# A minibinder against lumazine synthase, substitution by substitution

The starting design was a 63-residue minibinder that laid two helices and an N-terminal loop against its target, 6,7-dimethyl-8-ribityllumazine synthase from the Terrabacteria group. Every structure and effect described here was computed by a prediction model, not measured.

Target sequence: MTTFNGKINGNGLKIGIAVARFNAFVTQQLLTGAQESLVQHGVNETDIDVAWVPGAFEIPLTVQKMITTKRYDGVIALGAVIRGATAHFDYVCSGVTTGIATVSLATDTPIMFGVLTTDTIEQAMDRAGFKSGNKGADCAVSLLETLDVQRAILKADLA

Starting binder sequence: DDEYRNLSLDALENLYQIYKYLKKRGDKKMLEKVRKAVLISVGIDPDSKDFTVEGVVAWARSR

Folding the sequences together gives this model.
């Protein structure tokens, strides 16, 4: 039985980040967490590109555009979608989730889902570094681990 | 700073909820950052001491 484990090593990787401007105070904290974590784990700051988009719904197409350039080993999607009085929240969350999953599989590229989908601003802040960790930082670690697992799988296939 | 300019009322309301969250926690540094963001959103000098977050939000709601 073969077990593939990934290391959290950013050396030599180029990372794209798409971040939504809506709820920018929250998403800026997510971005900072992601950037700091990537650099902490060996990604050069100059190898991290950030694309700001108006809202979470614009993330999937923007990430697809970034991936099409062939510049990135992986991508992080950052946003904050807070439930309102109508069904709009559910449509946005479903669209973003489905869109990101679709782009990832269609482009064979890992995309980490750092779009907060919460009932309250307090819950979003809790996950943006103010209580229960930073989802942006978690996405950075998860991306690096996932990339290394996939590299190990591909290397074993070629052997 | 440009990410805070020309916010919709809904976006300003969310920023106000963040202000209250930070006020309850006593996070003085982040509270000052969100206060400045509120001032920027309505075109006020972020270093001004003449305005309160509560006053700015009340004004925005009345429009």

The binder's Ile18 and Leu22 (helix 1), Met30, Lys33 and Val34 (helix 2) and Tyr4 (loop) surrounded target Phe25. Helix 1 also ran along target Ile121, Glu122, Met125 and Phe130. Binder Asn14, Tyr21 and Arg25 hydrogen-bonded to target Asn23, Asp126 and the Phe130 backbone, respectively. Each step altered the best design so far, called the template.

## Step 1: E3D and K33L

With the starting design as the baseline, E3D and K33L kept predicted affinity about level. In the binder's loop, Asp3 formed a salt bridge with target Arg21 but lost Glu3's contact with target Ala24. On helix 2, Leu33 only grazed target Phe25, where lysine had rested. Small gains and losses may have cancelled, and the template stayed.

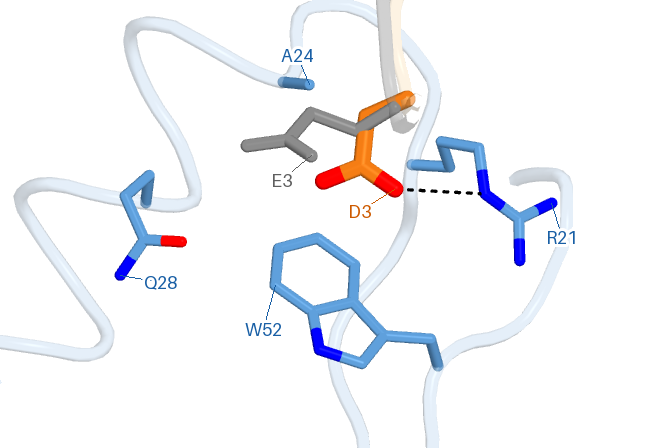
E3D near target Arg21, Ala24 and Trp52, with the old side chain gray, the new one orange and target residues blue. Here and below, any dashes link polar atoms that lie close in one sampled model; some don't hold up in repeat predictions, and the text doesn't count them.

## Step 2: Y21T and R25K

The computed effect of Y21T with R25K on binding was strongly unfavorable, and neither was kept. The variant could not be placed reliably. Threonine is probably too short to replace binder Tyr21, which had lain against target Glu122, Met125 and Phe130 while bonding to Asp126. Replacing binder Arg25 may have added to the cost.

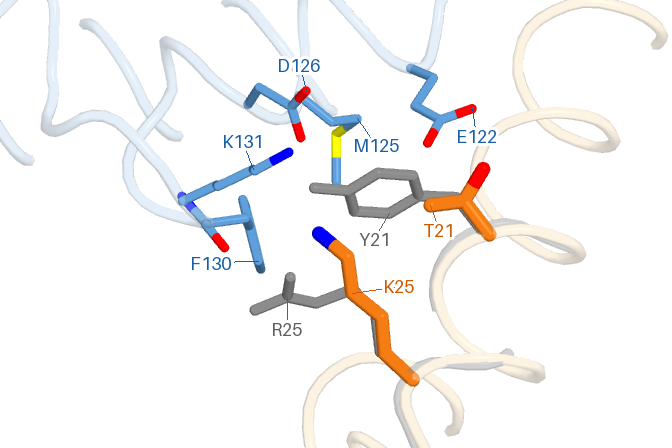
Y21T and R25K, laid onto the template's pose, near target Glu122, Met125, Asp126 and Phe130.

## Step 3: A11S and L22F

Once A11S and L22F were introduced, the design became a weaker binder in the prediction and was set aside. On helix 1, Ala11 had made no lasting contact, while Leu22 had sat among target Phe25, Met125 and Phe130. The new pose was too uncertain to show which substitution mattered.

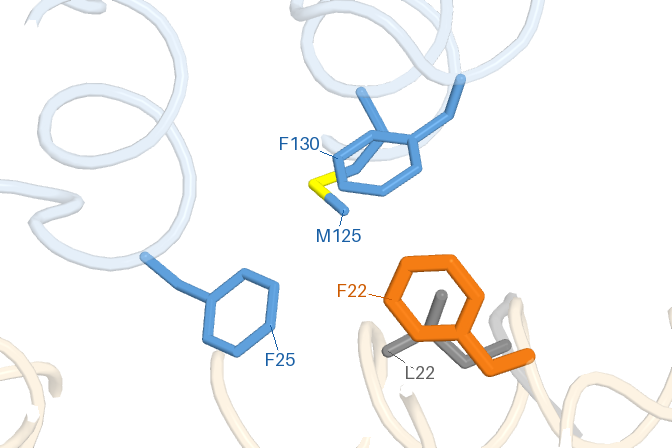
L22F beside target Phe25, Met125 and Phe130.

## Step 4: L22F

With only L22F in the sequence, expected affinity was essentially unchanged, so leucine stayed. The ring met the same hydrophobic target residues, and binder Ala11 now touched target Phe22. The previous loss therefore seemed to come from the polar Ser11, alone or in combination with the ring.

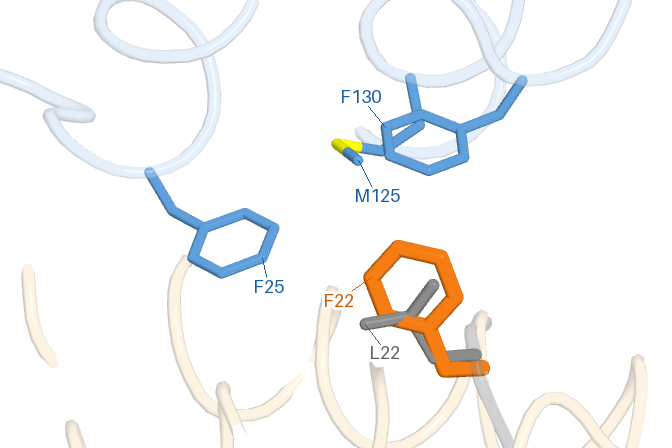
L22F among target Phe25, Met125 and Phe130.

## Step 5: Q17R and D27N

The Q17R and D27N variant was predicted to bind better and became the template. On helix 1, Arg17 kept glutamine's contact with target Ile121 and added packing and a salt bridge with target Glu122. Binder loop residue 27 only brushed target Phe130 before and after, while binder Arg25 lost its hold on that residue. The new charge pair was the likelier cause, although this step did not isolate it.

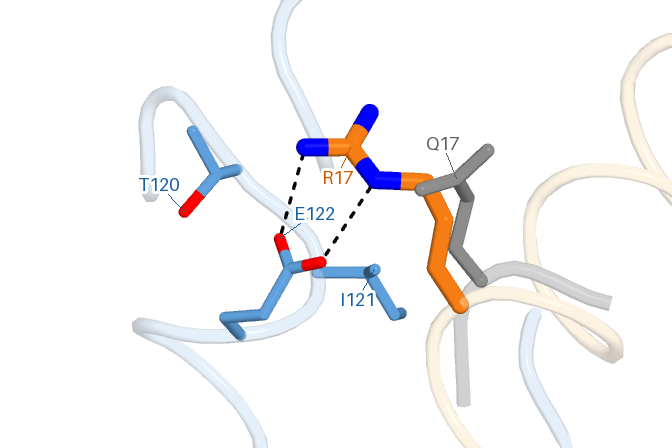
Q17R beside target Ile121 and Glu122.

## Step 6: V34A

V34A seemed to help modelled binding and was carried forward. Valine and alanine on helix 2 both touched target Phe25, so the contacts alone did not explain the gain. Alanine may have left the ring more room, and it generally suits a helix better than the β-branched valine.

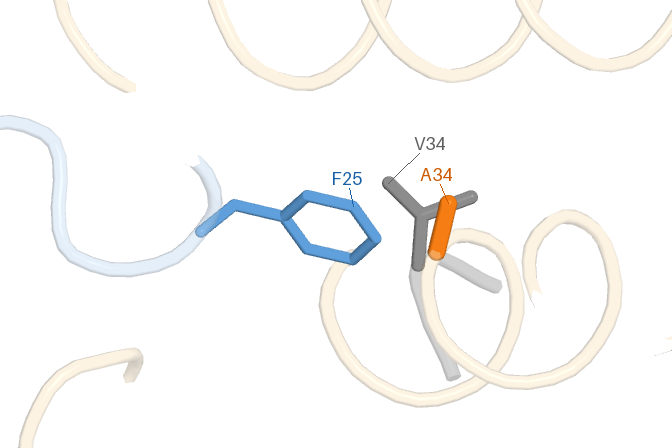
V34A beside target Phe25.

## Step 7: R17G and Y21F

Relative to the template, R17G and Y21F lowered predicted affinity and were discarded. Binder Gly17 lost the salt bridge to target Glu122 and scarcely reached Ile121. Binder Phe21 kept most of tyrosine's packing but, lacking the hydroxyl, lost the hydrogen bonds to target Asp126. Either loss could have mattered, and new hydrogen bonds from binder Asn14 and Arg25 did not compensate.

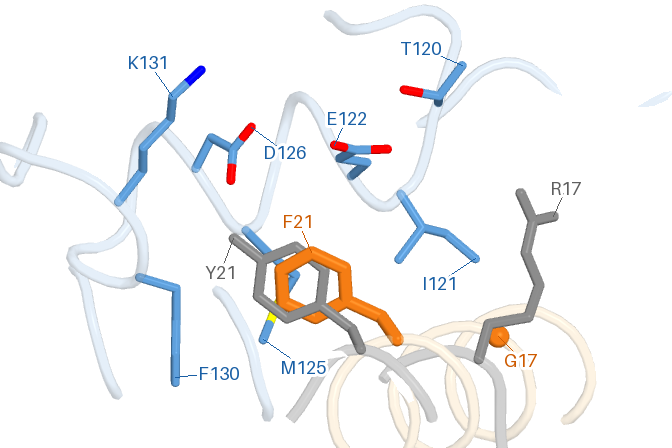
R17G and Y21F near target Ile121, Glu122, Met125, Asp126 and Phe130.

## Step 8: I18Q and A34V

The predicted effect of I18Q with A34V on binding was very unfavorable, and the template stood. No dependable pose emerged. Restoring binder Val34 undid an earlier gain, while Gln18 put a polar amide where isoleucine had nestled among target Phe25, Ile121 and Met125. Burying an amide among such nonpolar groups was probably costly.

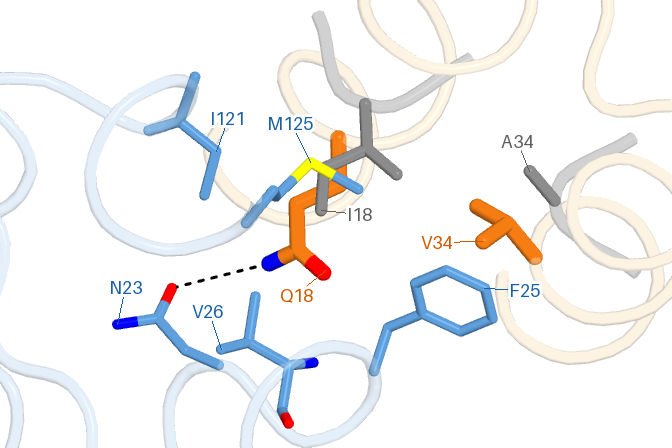
I18Q and A34V near target Phe25, Ile121 and Met125.

## Step 9: E3R and N14T

With E3R and N14T introduced, the design was predicted to bind neither more tightly nor more weakly, and it was not adopted. Binder Arg3 added contact with target Trp52 and a hydrogen bond to Gln28. Binder Thr14 settled against target Ile121, while binder Arg17 lost its packing against target Glu122. Placing a positive charge beside target Arg21 may have offset the added contacts.

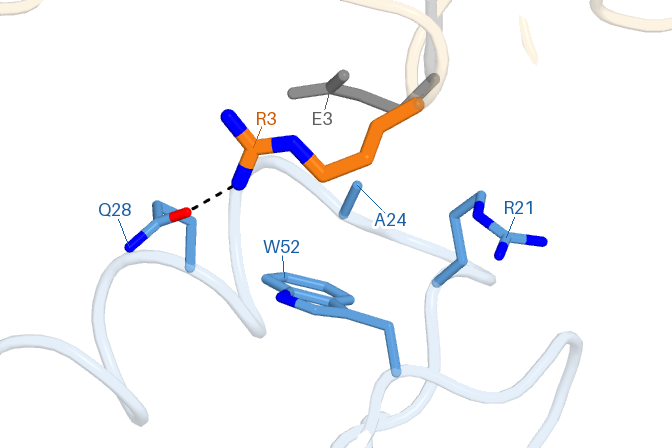
E3R near target Arg21, Ala24, Gln28 and Trp52.

## Step 10: R17H

Once R17H was in the sequence, computed affinity was lower, so arginine stayed. Binder His17, shorter and mostly uncharged, still touched target Ile121 but lost Glu122. A hydrogen bond gained between binder Asn14 and target Asn23 did not make up the difference. This single substitution supported the salt bridge as the source of the gain in step 5.

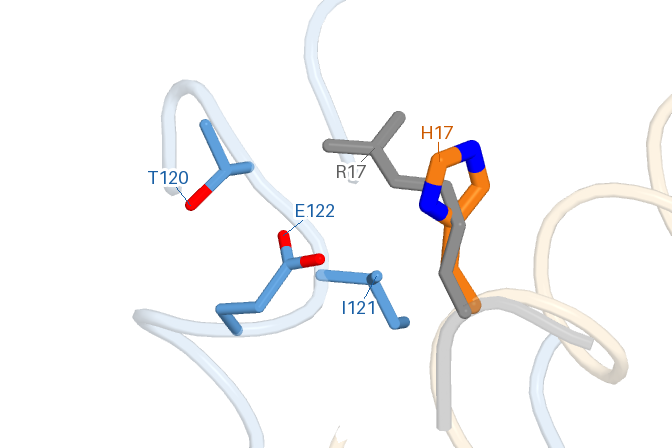
R17H beside target Ile121 and Glu122.

## Step 11: I18M and K33V

The I18M and K33V variant was predicted to bind far worse and was dropped. Both original binder residues had touched target Phe25, but the variant's placement was too doubtful to interpret. Flexible methionine may have fitted poorly in isoleucine's space, or valine may have unsettled helix 2.

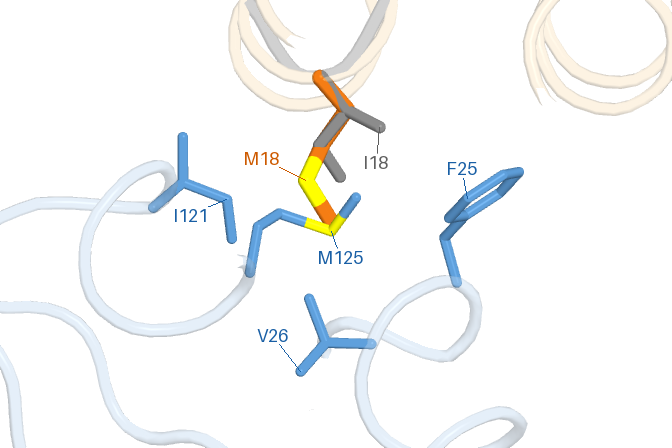
I18M, laid onto the template's pose, near target Phe25, Ile121 and Met125.

## Step 12: E3L and D10E

E3L with D10E appeared to help predicted binding, and both entered the template. Binder Leu3 kept the contacts with target Arg21 and Ala24 and added Trp52, a natural partner for a nonpolar side chain. On helix 1, Glu10 reached target Phe22, whereas the shorter aspartate had made no stable contact. Binder Asn14 also regained its hydrogen bond to target Asn23. Either substitution, or both, could have supplied the gain.

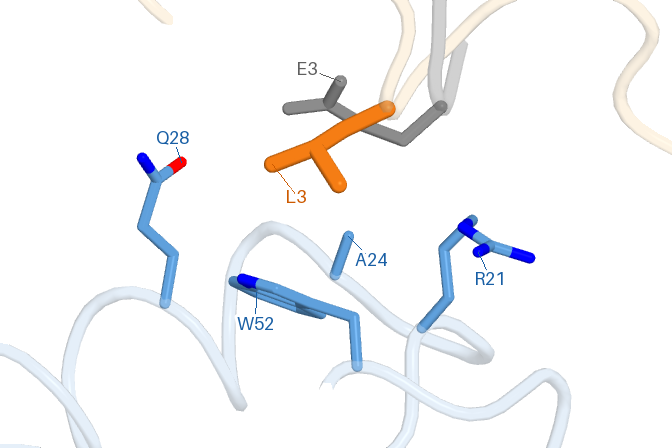
E3L near target Arg21, Ala24 and Trp52.

## Step 13: L3E and R17Q

Against the new template, L3E and R17Q lowered modelled affinity and were not kept. Both restored starting residues: binder Glu3 lost target Trp52, and binder Gln17 lost target Glu122. Since losing that salt bridge had already accompanied poorer results, leucine's own contribution remained unresolved.

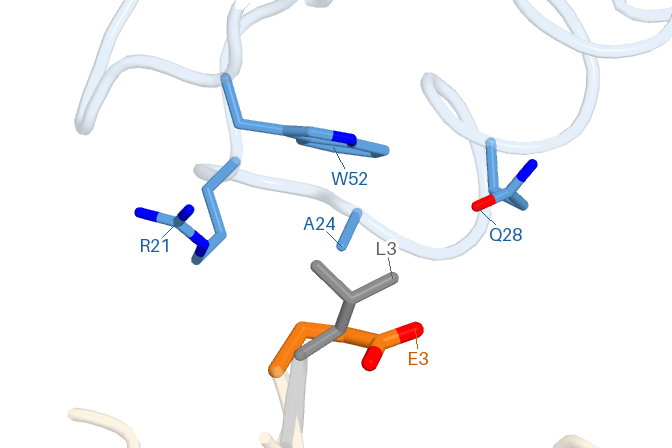
L3E near target Arg21, Ala24 and Trp52.

## Step 14: L22N and A34Y

The computed effect of L22N with A34Y on binding was severely unfavorable, and the pair was rejected. Without a trustworthy pose, the reasons could only be inferred. Binder Asn22 offered a polar group to target Phe25, Met125 and Phe130, while binder Tyr34 added bulk where even valine had done worse than alanine.

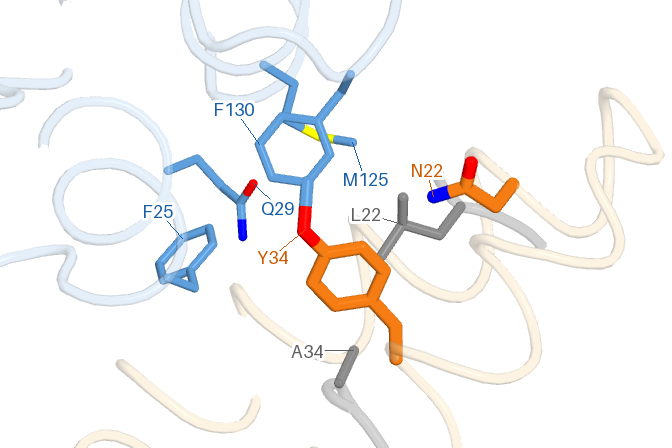
L22N and A34Y near target Phe25, Gln29, Met125 and Phe130.

## Step 15: Y21G

Once Y21G was introduced, the design became a far weaker binder in the model, so tyrosine stayed. Binder Gly21 lost the packing against target Glu122, Met125 and Phe130 and the hydrogen bond to Asp126. The salt bridge from binder Arg17 disappeared too. Tyrosine thus appeared to anchor this part of the interface, although glycine may also have loosened helix 1.

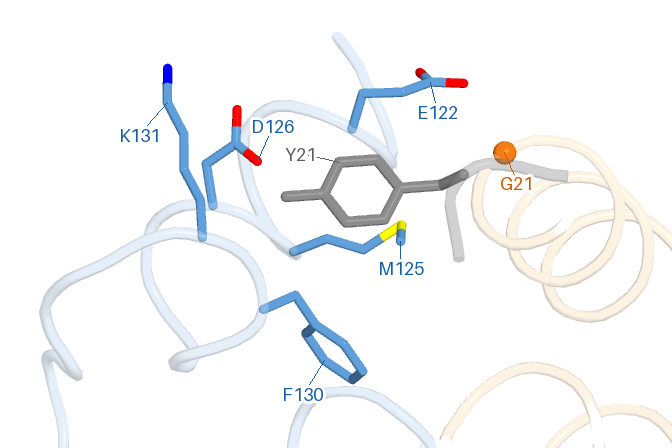
Y21G near target Glu122, Met125, Asp126 and Phe130.

## Step 16: R17Y and M30F

With R17Y and M30F in the sequence, expected affinity was much lower, and neither was retained. Binder Tyr17 made a hydrogen bond to target Glu122 in place of the salt bridge. On helix 2, Phe30 kept target Gln29 and Phe130 but lost Phe25, and binder Tyr21 and Leu22 both lost target Phe130. The rigid ring may have disturbed the hydrophobic cluster, compounding the loss of charge.

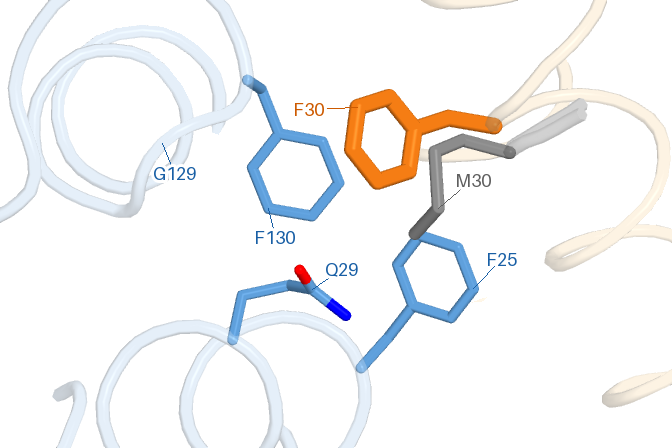
M30F near target Phe25, Gln29 and Phe130.

## Step 17: L3M and L15W

The L3M and L15W variant bound far worse in the prediction and was dropped. The binder's loop let go: Met3 had no consistent contact, and Tyr4 left target Ala24 and Phe25. Binder Asn14 lost its bond to target Asn23, though binder Arg25 picked up target Lys131. On helix 1, Trp15 touched target Phe25 as leucine had, but its bulk may have displaced the loop.

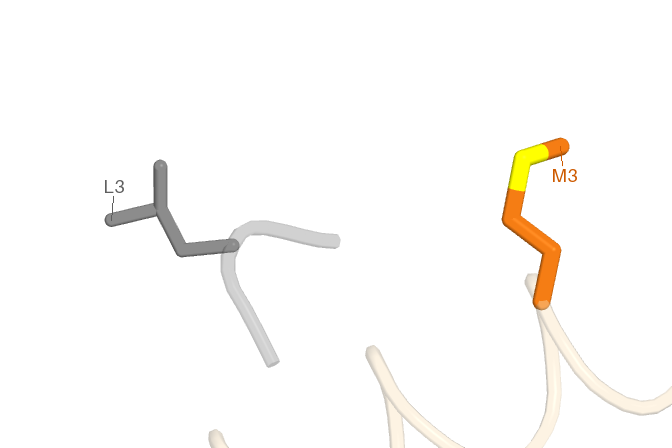
L3M, with the old binder laid onto the new pose and no target residue near enough to draw.

## Step 18: I18L and K33L

I18L with K33L seemed to hurt predicted binding greatly, and the template was left alone. Both leucines kept their predecessors' partners, but binder Tyr21 and Leu22 lost target Met125, and binder Leu3 lost target Ala24. Binder Arg25 and Asn27 gained contact with target Phe130, suggesting a shifted interface. K33L had been tolerated alongside E3D in step 1, so the altered branching at position 18 was the likelier, though unproven, cause.

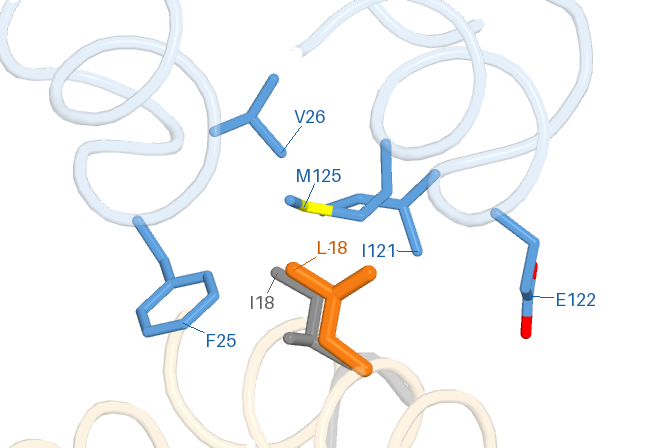
I18L near target Phe25, Ile121 and Met125.

## The final design

The best design was the template from step 12, carrying E3L, D10E, Q17R, D27N and V34A. It was predicted to bind far better than the start, with a confidently modelled interface.

Final binder sequence: DDLYRNLSLEALENLYRIYKYLKKRGNKKMLEKARKAVLISVGIDPDSKDFTVEGVVAWARSR

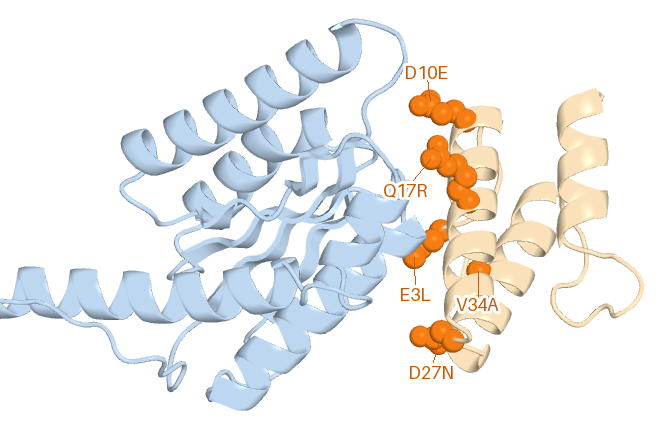
The final complex, with the target pale blue, the binder pale orange and side chains that differ from the start as orange spheres.

## What this target wants from a binder

The predictions favored a closely fitted hydrophobic surface against target Phe25, Ile121, Met125 and Phe130. On the binder, this meant isoleucine at 18, leucine or phenylalanine at 22, methionine at 30 and a small alanine at 34. Beside that patch, they favored binder Tyr21, which both packed and hydrogen-bonded to target Asp126, and binder Arg17, which paired with target Glu122. Binder Leu3 and Glu10, reaching target Trp52 and Phe22, were favored as a pair.

Single substitutions gave the clearest warnings: the predictions disfavored glycine at binder position 21, histidine at 17 and valine at 34. Paired substitutions suggested also avoiding polar residues at 11, 18 and 22, large aromatic rings at 15, 30 and 34, and even conservative replacements for Ile18.